Side-chain changes in a nanobody directed at a Puccinia striiformis hydrophobin

The starting design was a 120-residue nanobody (VHH), modelled against a largely loop-built face of a hydrophobin from Puccinia striiformis. All structures and binding outcomes below are a model's predictions, not measurements. Both chains are numbered sequentially, without an antibody numbering scheme.

Target: MQSYNMFAISIVLLIQGKGAYSQSFGCSGNVKDHPFSGCVKHIYRQSKVDIMIAPWDNVVGAYDCSNTQHKKPTCCSNKSDMPATMDNIVWKRNCKEINGADIK

Starting design: QVQLVESGGGLVQPGGSLRLSCAASGFAISNNVMSWVRQAPGEGFEWVSSIFQFGGTNDGDSAKGRFTTSRDDAKNTLYLQMSNLQPEDTGVYYCATKHRDEDGEPVVSWGQGTQVTVSS

A model of the two together, with the target as the first chain:
Amino acid sequence: MQSYNMFAISIVLLIQGKGAYSQSFGCSGNVKDHPFSGCVKHIYRQSKVDIMIAPWDNVVGAYDCSNTQHKKPTCCSNKSDMPATMDNIVWKRNCKEINGADIK
Amino acid sequence: QVQLVESGGGLVQPGGSLRLSCAASGFAISNNVMSWVRQAPGEGFEWVSSIFQFGGTNDGDSAKGRFTTSRDDAKNTLYLQMSNLQPEDTGVYYCATKHRDEDGEPVVSWGQGTQVTVSS
């Protein structure tokens, strides 16, 4: 088994002491009523966010924000929520964390 | 360590069915997007389907209507139920997940693959 793992080109992402976690996500069918996948960047000193449409990774078939300047993934209820700039309050009202929780 | 082990491949006749399994260790599959990817002989990789953290799925064109992706969180195992298999479905099937390495760089972990051969 170990020889297969070494041979299979396993590049492992680990958060120290916590095991691997994924940056990939999906919204449609996964987060209720929030099907639009976005990547968020906070606008320094303005209490606003900028939301871009999340890039699709065609290797694993999922969205991923990791190669953008907008590092935080989010799931939003309206197509017009991205691309857009909005107050933090509007973002928290229209969108969810990718696990479906309210944005704090 | 993230580890993925595919099984359940084999030789079937056209129109047949197979269920593939992917046993995962080193992480909980419910925390990740899990994907099936295949490679036919002499060709590039083709995305087959994904299952998201809360059970939603997305299927590539080759899988729609014929393949169903599911998982068992208690067994930490991903499944691909394939039906109405045709010779063009022949290839090595991999499960995969994208995550970050210790340096924070995005990486994809793959299993060793399981061979599916559809032939009369």
């Amino acid at each position: 088994m170990q020889s297969y793992n070494m041979f299979a080109i396993s590049i492992v992402l680990l958060i120290q002491g916590k095991g691997a976690y994924s940056q990939s996500f999906g919204c449609s069918g996964n987060v209720k009523d929030h099907p639009f996948s976005g990547c968020v960047k906070h606008i320094y000193r303005q209490s606003k966010v900028d939301i871009m449409i999340a890039p699709w990774d065609n290797v694993v078939g999922a969205y991923d924000c990791s190669n953008t300047q907008h590092k935080k993934p989010t799931c939003c209820s309206n197509k017009s929520d991205m691309p857009a700039t909005m107050d933090n309050i509007v973002w928290k009202r229209n969108c969810k964390e990718i696990n479906g929780a309210d944005i704090k | 360590q993230v580890q993925l082990v595919e099984s359940g491949g084999g030789l079937v006749q056209p129109g047949g069915s197979l269920r593939l399994s992917c046993a995962a260790s080193g992480f909980a599959i419910s925390n990740n997007v899990m994907s099936w990817v295949r490679q036919a002989p002499g060709e590039g990789f083709e995305w087959v389907s994904s299952i998201f953290q809360f059970g939603g799925t997305n299927d590539g064109d080759s899988a729609k209507g014929r393949f169903t992706t599911s998982r068992d969180d208690a067994k930490n195992t991903l499944y691909l139920q394939m039906s109405n298999l045709q010779p063009e479905d022949t290839g090595v099937y991999y499960c995969a997940t994208k995550h970050r390495d210790e340096d924070g760089e995005p990486v994809v972990s793959w299993g060793q693959g399981t061979q599916v051969t559809v032939s009369s």

In CDR1, N32 and V33 rested on target S22 and S24. Binder S35 and S50 hydrogen-bonded to the target backbone around V60 and G61, flanked by framework W47 and W110. In CDR2, F52 lay against target F25, G26, N30 and A62, Q53 bonded to the backbone of target S24, and F54 touched target N99. In CDR3, K98 formed salt bridges with target D57 and D64.

The first step changed D to T at position 101, and computed binding stayed about level. The pose shifted, but neither side chain at this CDR3 position held a steady contact with the target. The starting design remained the running best.

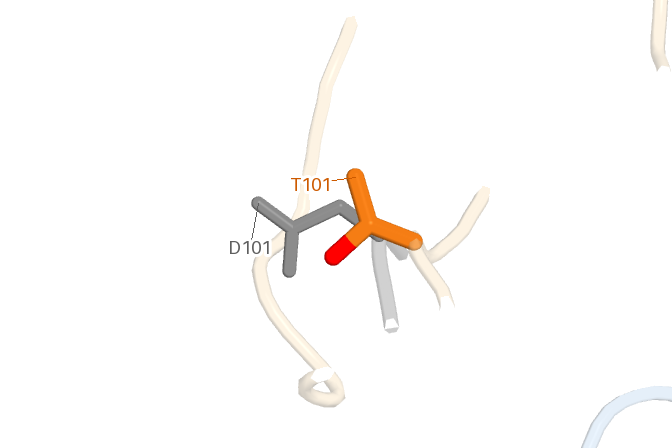
D to T at position 101, with the old binder overlaid on the new pose, the old side chain gray and the new one orange; target residues, blue in these views, are too distant to appear. Only one of the repeated predictions is pictured each time, with dashes for its possible hydrogen bonds; only those that persist from model to model count as bonds in the text.

Changing G to S at position 26 together with S to Q at position 50 was predicted to be very harmful. Binder G26 had made no steady contact, whereas S50 had bonded to the backbone of target V60 and G61. The variant could not be placed confidently and was dropped. Crowding by the longer glutamine was a plausible cause, though this step did not separate the changes.

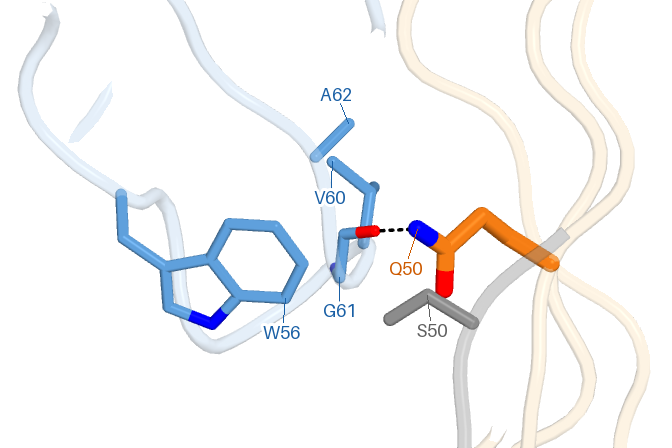
S to Q at position 50, with target W56, V60, G61 and A62.

With F to V at position 54, computed binding went up. The phenylalanine had touched only target N99. In a shifted pose, valine kept that contact and added target N30, to which the backbones of binder V54 and G55 now hydrogen-bonded. The smaller side chain probably let CDR2 settle closer. This became the running best.

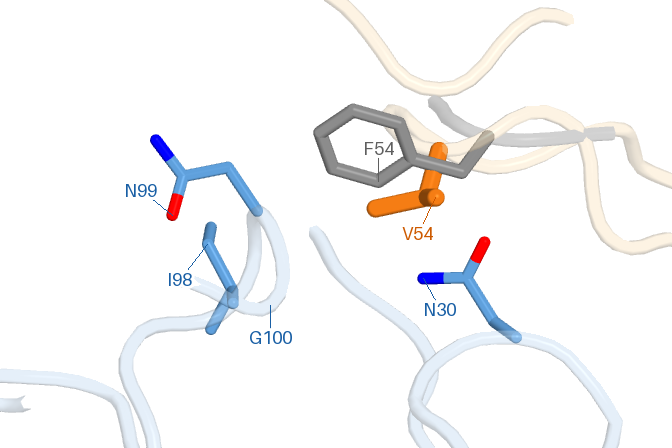
F to V at position 54, with target N30, I98, N99 and G100.

The next step combined Q to I at position 53 with P to Y at position 106, and came out far behind in the prediction. Isoleucine lost the glutamine's bond to the backbone of target S24. Tyrosine lay against target Q23 and S66, where proline had only grazed S66 and N67. The pose moved, taking binder V33 off target F25 and A62 and breaking the bond from V54 to target N30. Either change could have been responsible, and neither was kept.

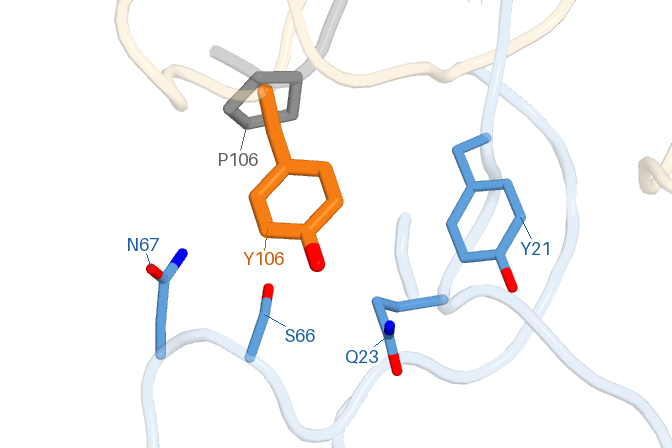
P to Y at position 106, with target Y21, Q23, S66 and N67.

S to R at position 50 made the nanobody much less likely to bind, by the model, and was discarded. No reliable pose emerged to replace the one in which serine bonded to target V60 and G61. As with glutamine, a long side chain apparently could not fit so close to the target's main chain.

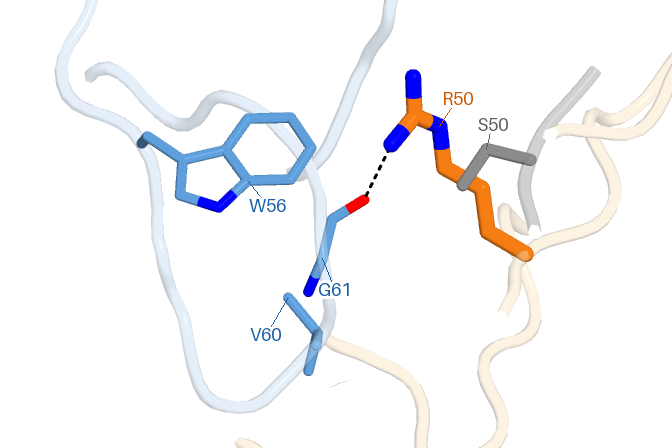
S to R at position 50, with target W56, V60 and G61.

V to H at position 33 was predicted to be helpful. Valine had offered only nonpolar contact with target S24, F25 and A62. Histidine lay against target S24, V60 and A62 and hydrogen-bonded to S24 and the V60 backbone, while its own backbone bonded to target S22. As the pose adjusted, binder N32 gained contacts with target Y21 and the S22 backbone, and Q53 reached target F25. A ring that can both pack and hydrogen-bond seemed well suited to this partly polar surface. The variant became the running best.

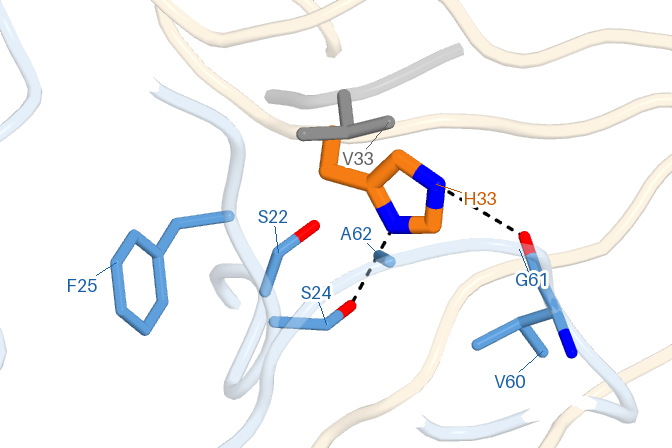
V to H at position 33, with target S22, S24, F25, V60, G61 and A62.

Computed binding fell sharply with F to Y at position 52. Phenylalanine had nestled among target F25, G26, N30 and A62, but the tyrosine variant had no dependable placement. The site may have lacked room or a bonding partner for the added hydroxyl. F52 was retained.

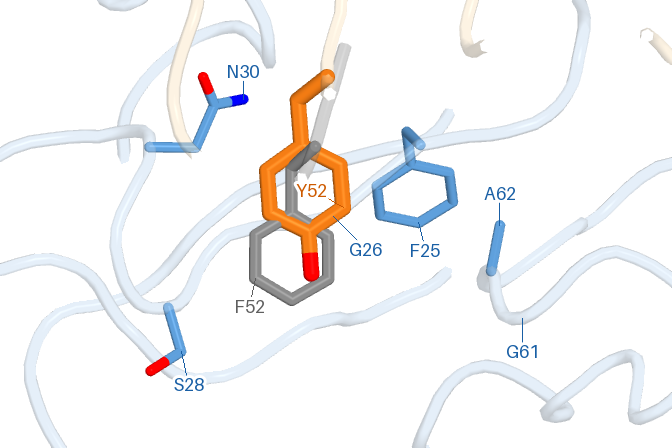
F to Y at position 52, with target F25, G26, S28, N30, G61 and A62.

T to Q at position 97 was predicted to be harmless, but brought no gain and was not kept. Threonine had hydrogen-bonded to target S22, while glutamine only brushed target A20 and S22. In the shifted pose, binder K98 picked up contact with target V60. The threonine's bond thus appeared dispensable.

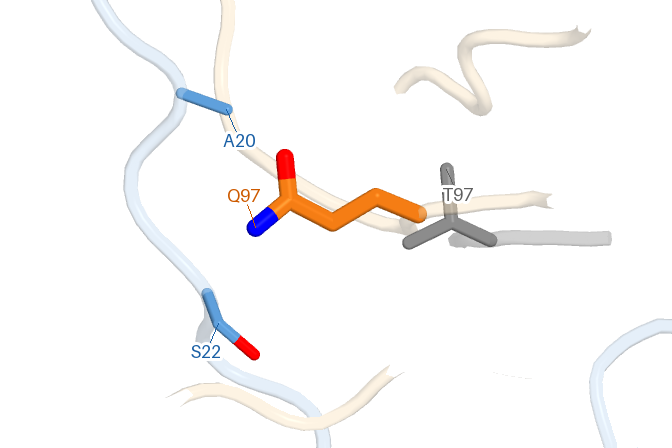
T to Q at position 97, with target A20 and S22.

V to F at position 54, restoring the original residue, came out far behind in the prediction. Phenylalanine again touched only target N99, giving up valine's packing and backbone bond with target N30. The pose moved, and although binder R100 reached target Y21, binder N32 lost its hold on target Y21 and S22. Bulk here seemed to disturb CDR1 as well, and valine stayed.

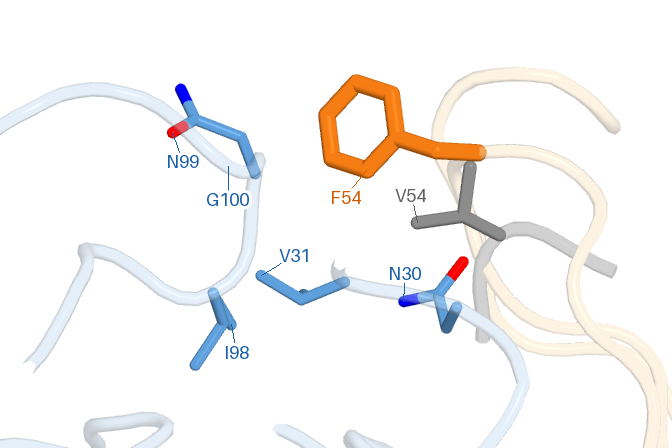
V to F at position 54, with target N30, V31, I98, N99 and G100.

Pairing Q to R at position 53 with V to I at position 54 drove computed binding steeply down. Q53 had bonded to the backbone of target S24 and rested on target F25 and I98, while V54 had engaged target N30 and N99. The variant gave no trustworthy pose and was set aside. Arginine was the more drastic substitution, but its effect was not isolated.

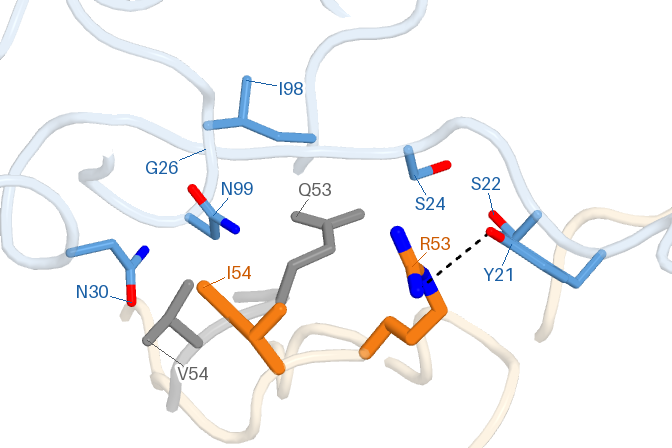
Q to R at position 53 and V to I at position 54, with target Y21, S22, S24, G26, N30, I98 and N99.

V to L at position 54 with P to V at position 106 made the design more likely to bind, by the model. Leucine preserved the contacts with target N30 and N99 and extended to target V31, a suitable nonpolar partner. At position 106, contact moved from target S66 to Q23. Binder W47 gained a hydrogen bond to the backbone of target V60, and Q53 one to target S22, while R100 lost its bond to target Q23. The credit could not be divided, and both changes entered the running best.

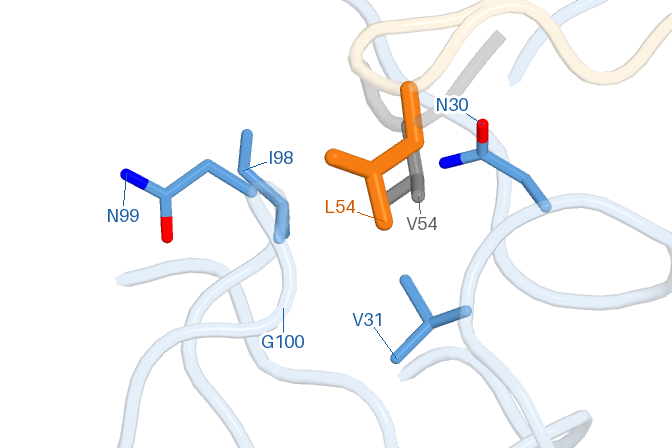
V to L at position 54, with target N30, V31, I98, N99 and G100.

After V to H at position 106, computed binding went down. Histidine kept valine's contact with target Q23 and added S66. Elsewhere, binder N32 lost a bond to target S22, S35 its packing on target V60, and K98 its packing on target S24. The larger ring may have loosened the central interface, and valine was retained.

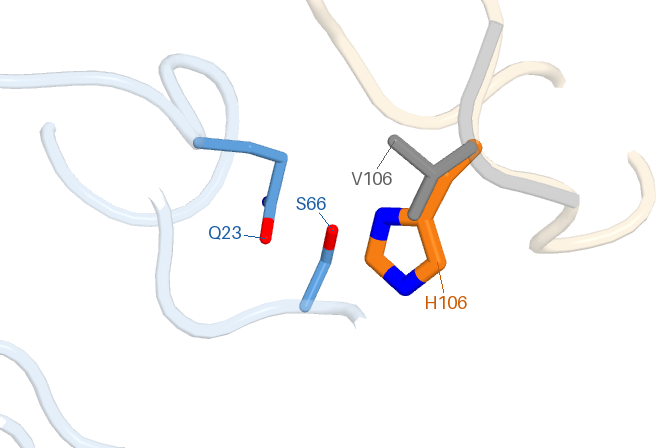
V to H at position 106, with the old binder overlaid on the new pose, beside target Q23 and S66.

G to S at position 26 with G to D at position 55 left computed binding essentially unchanged. Position 26 still had no steady partner, position 55 still only skimmed target N30, and binder K98 slipped off target S24. Neither change was kept. The tolerance of serine here suggested that glutamine at position 50 had caused the earlier loss.

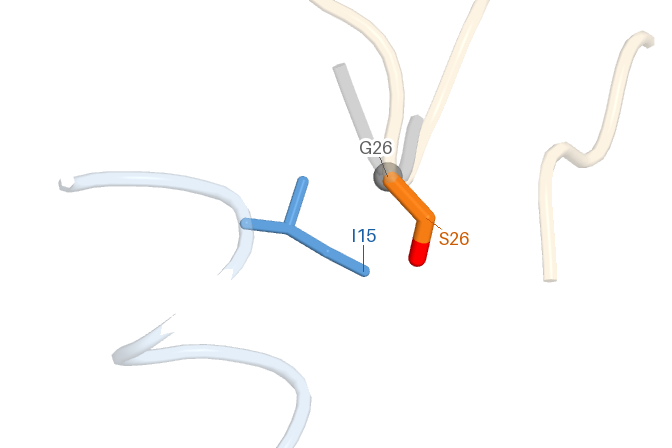
G to S at position 26, with target I15.

G to H at position 26 came out roughly even in the prediction. Unlike glycine, histidine formed a main-chain hydrogen bond with the backbone of target A20. Binder F27 reached target S22, while K98 again left target S24. These peripheral gains brought no net benefit, and the running best stood.

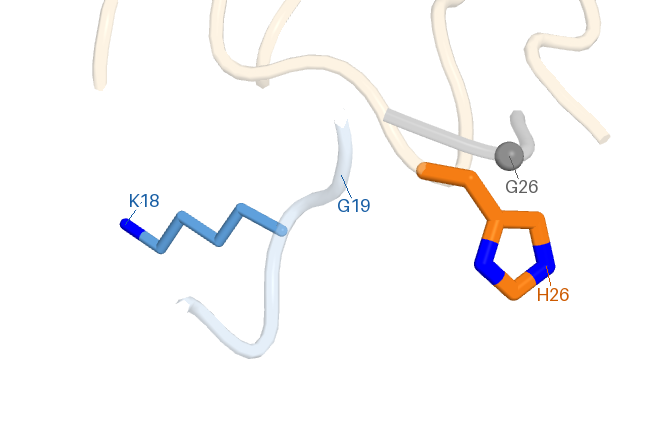
G to H at position 26, with target K18 and G19.

L to F at position 54 was predicted to be strongly harmful and was rejected. Phenylalanine kept all of leucine's contacts and added target G100, so its own contacts did not explain the drop. However, binder Q53 traded its bonds with target S22 and S24 for bonds with target N30 and I98, and R100 regained its bond to target Q23. The ring may have cost binding by displacing its neighbor.

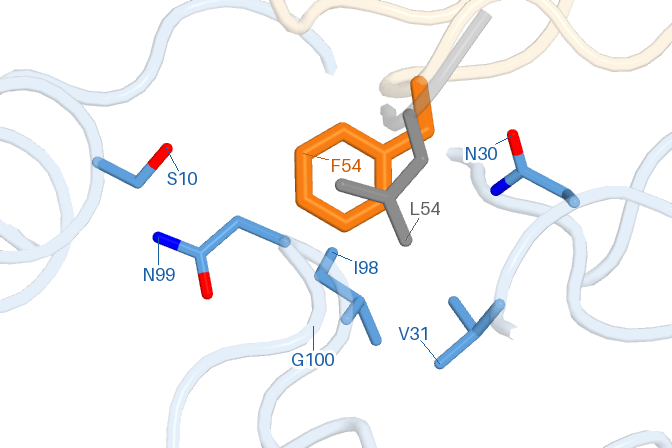
L to F at position 54, with target S10, N30, V31, I98, N99 and G100.

K to H at position 98 left the design far less likely to bind, by the model. Lysine had formed salt bridges with target D57 and D64, packed against target S24 and made a backbone bond with target Q23. Histidine, shorter and mostly uncharged, touched only target V60. The pose shifted, and despite new CDR2 contacts, binder N32 lost its grip on target S22. The acidic pair probably needed lysine's reach and charge, and K98 was kept.

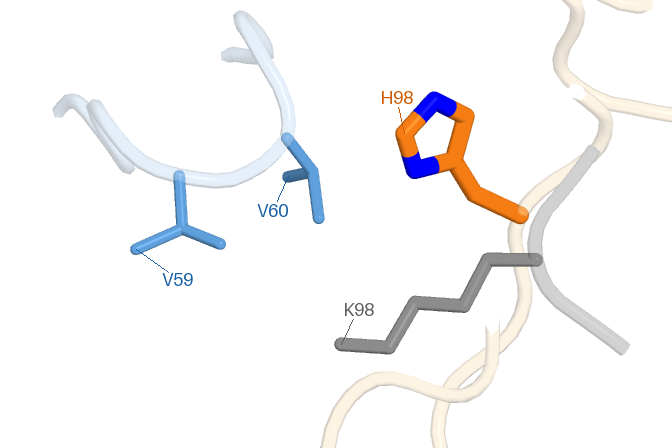
K to H at position 98, with the old binder overlaid on the new pose, beside target V59 and V60.

The best design overall carried V to H at position 33, F to L at position 54 and P to V at position 106. It came out far ahead of the start in the prediction, with a confidently modelled interface.

Final design: QVQLVESGGGLVQPGGSLRLSCAASGFAISNNHMSWVRQAPGEGFEWVSSIFQLGGTNDGDSAKGRFTTSRDDAKNTLYLQMSNLQPEDTGVYYCATKHRDEDGEVVVSWGQGTQVTVSS

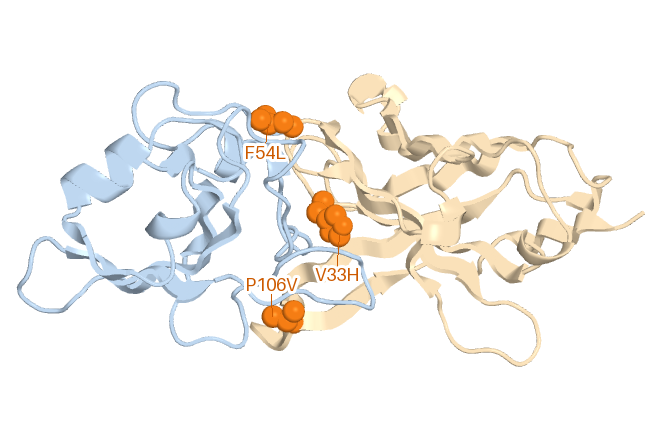
The final complex, with the target pale blue, the binder pale orange and the side chains that differ from the start as orange spheres.

Against this target, the predictions favored a close fit to the loops around target S22 to N30 and D57 to D64. On the binder, that meant histidine at position 33 to pack and hydrogen-bond between them, a small serine at 50 against the target backbone, phenylalanine at 52, and lysine at 98 facing the aspartates. Position 54 did best with valine or leucine beside target N30. Binder N32 and Q53 supplied bonds to target S22 and S24, although Q53 was replaced only alongside other changes. Valine was preferred to histidine at 106, while the changes tried at 26, 55, 97 and 101 offered no gain. The predictions argued against long side chains at 50, a hydroxyl on the ring at 52, phenylalanine at 54, loss of the lysine at 98, and extra peripheral contacts gained at the expense of central ones.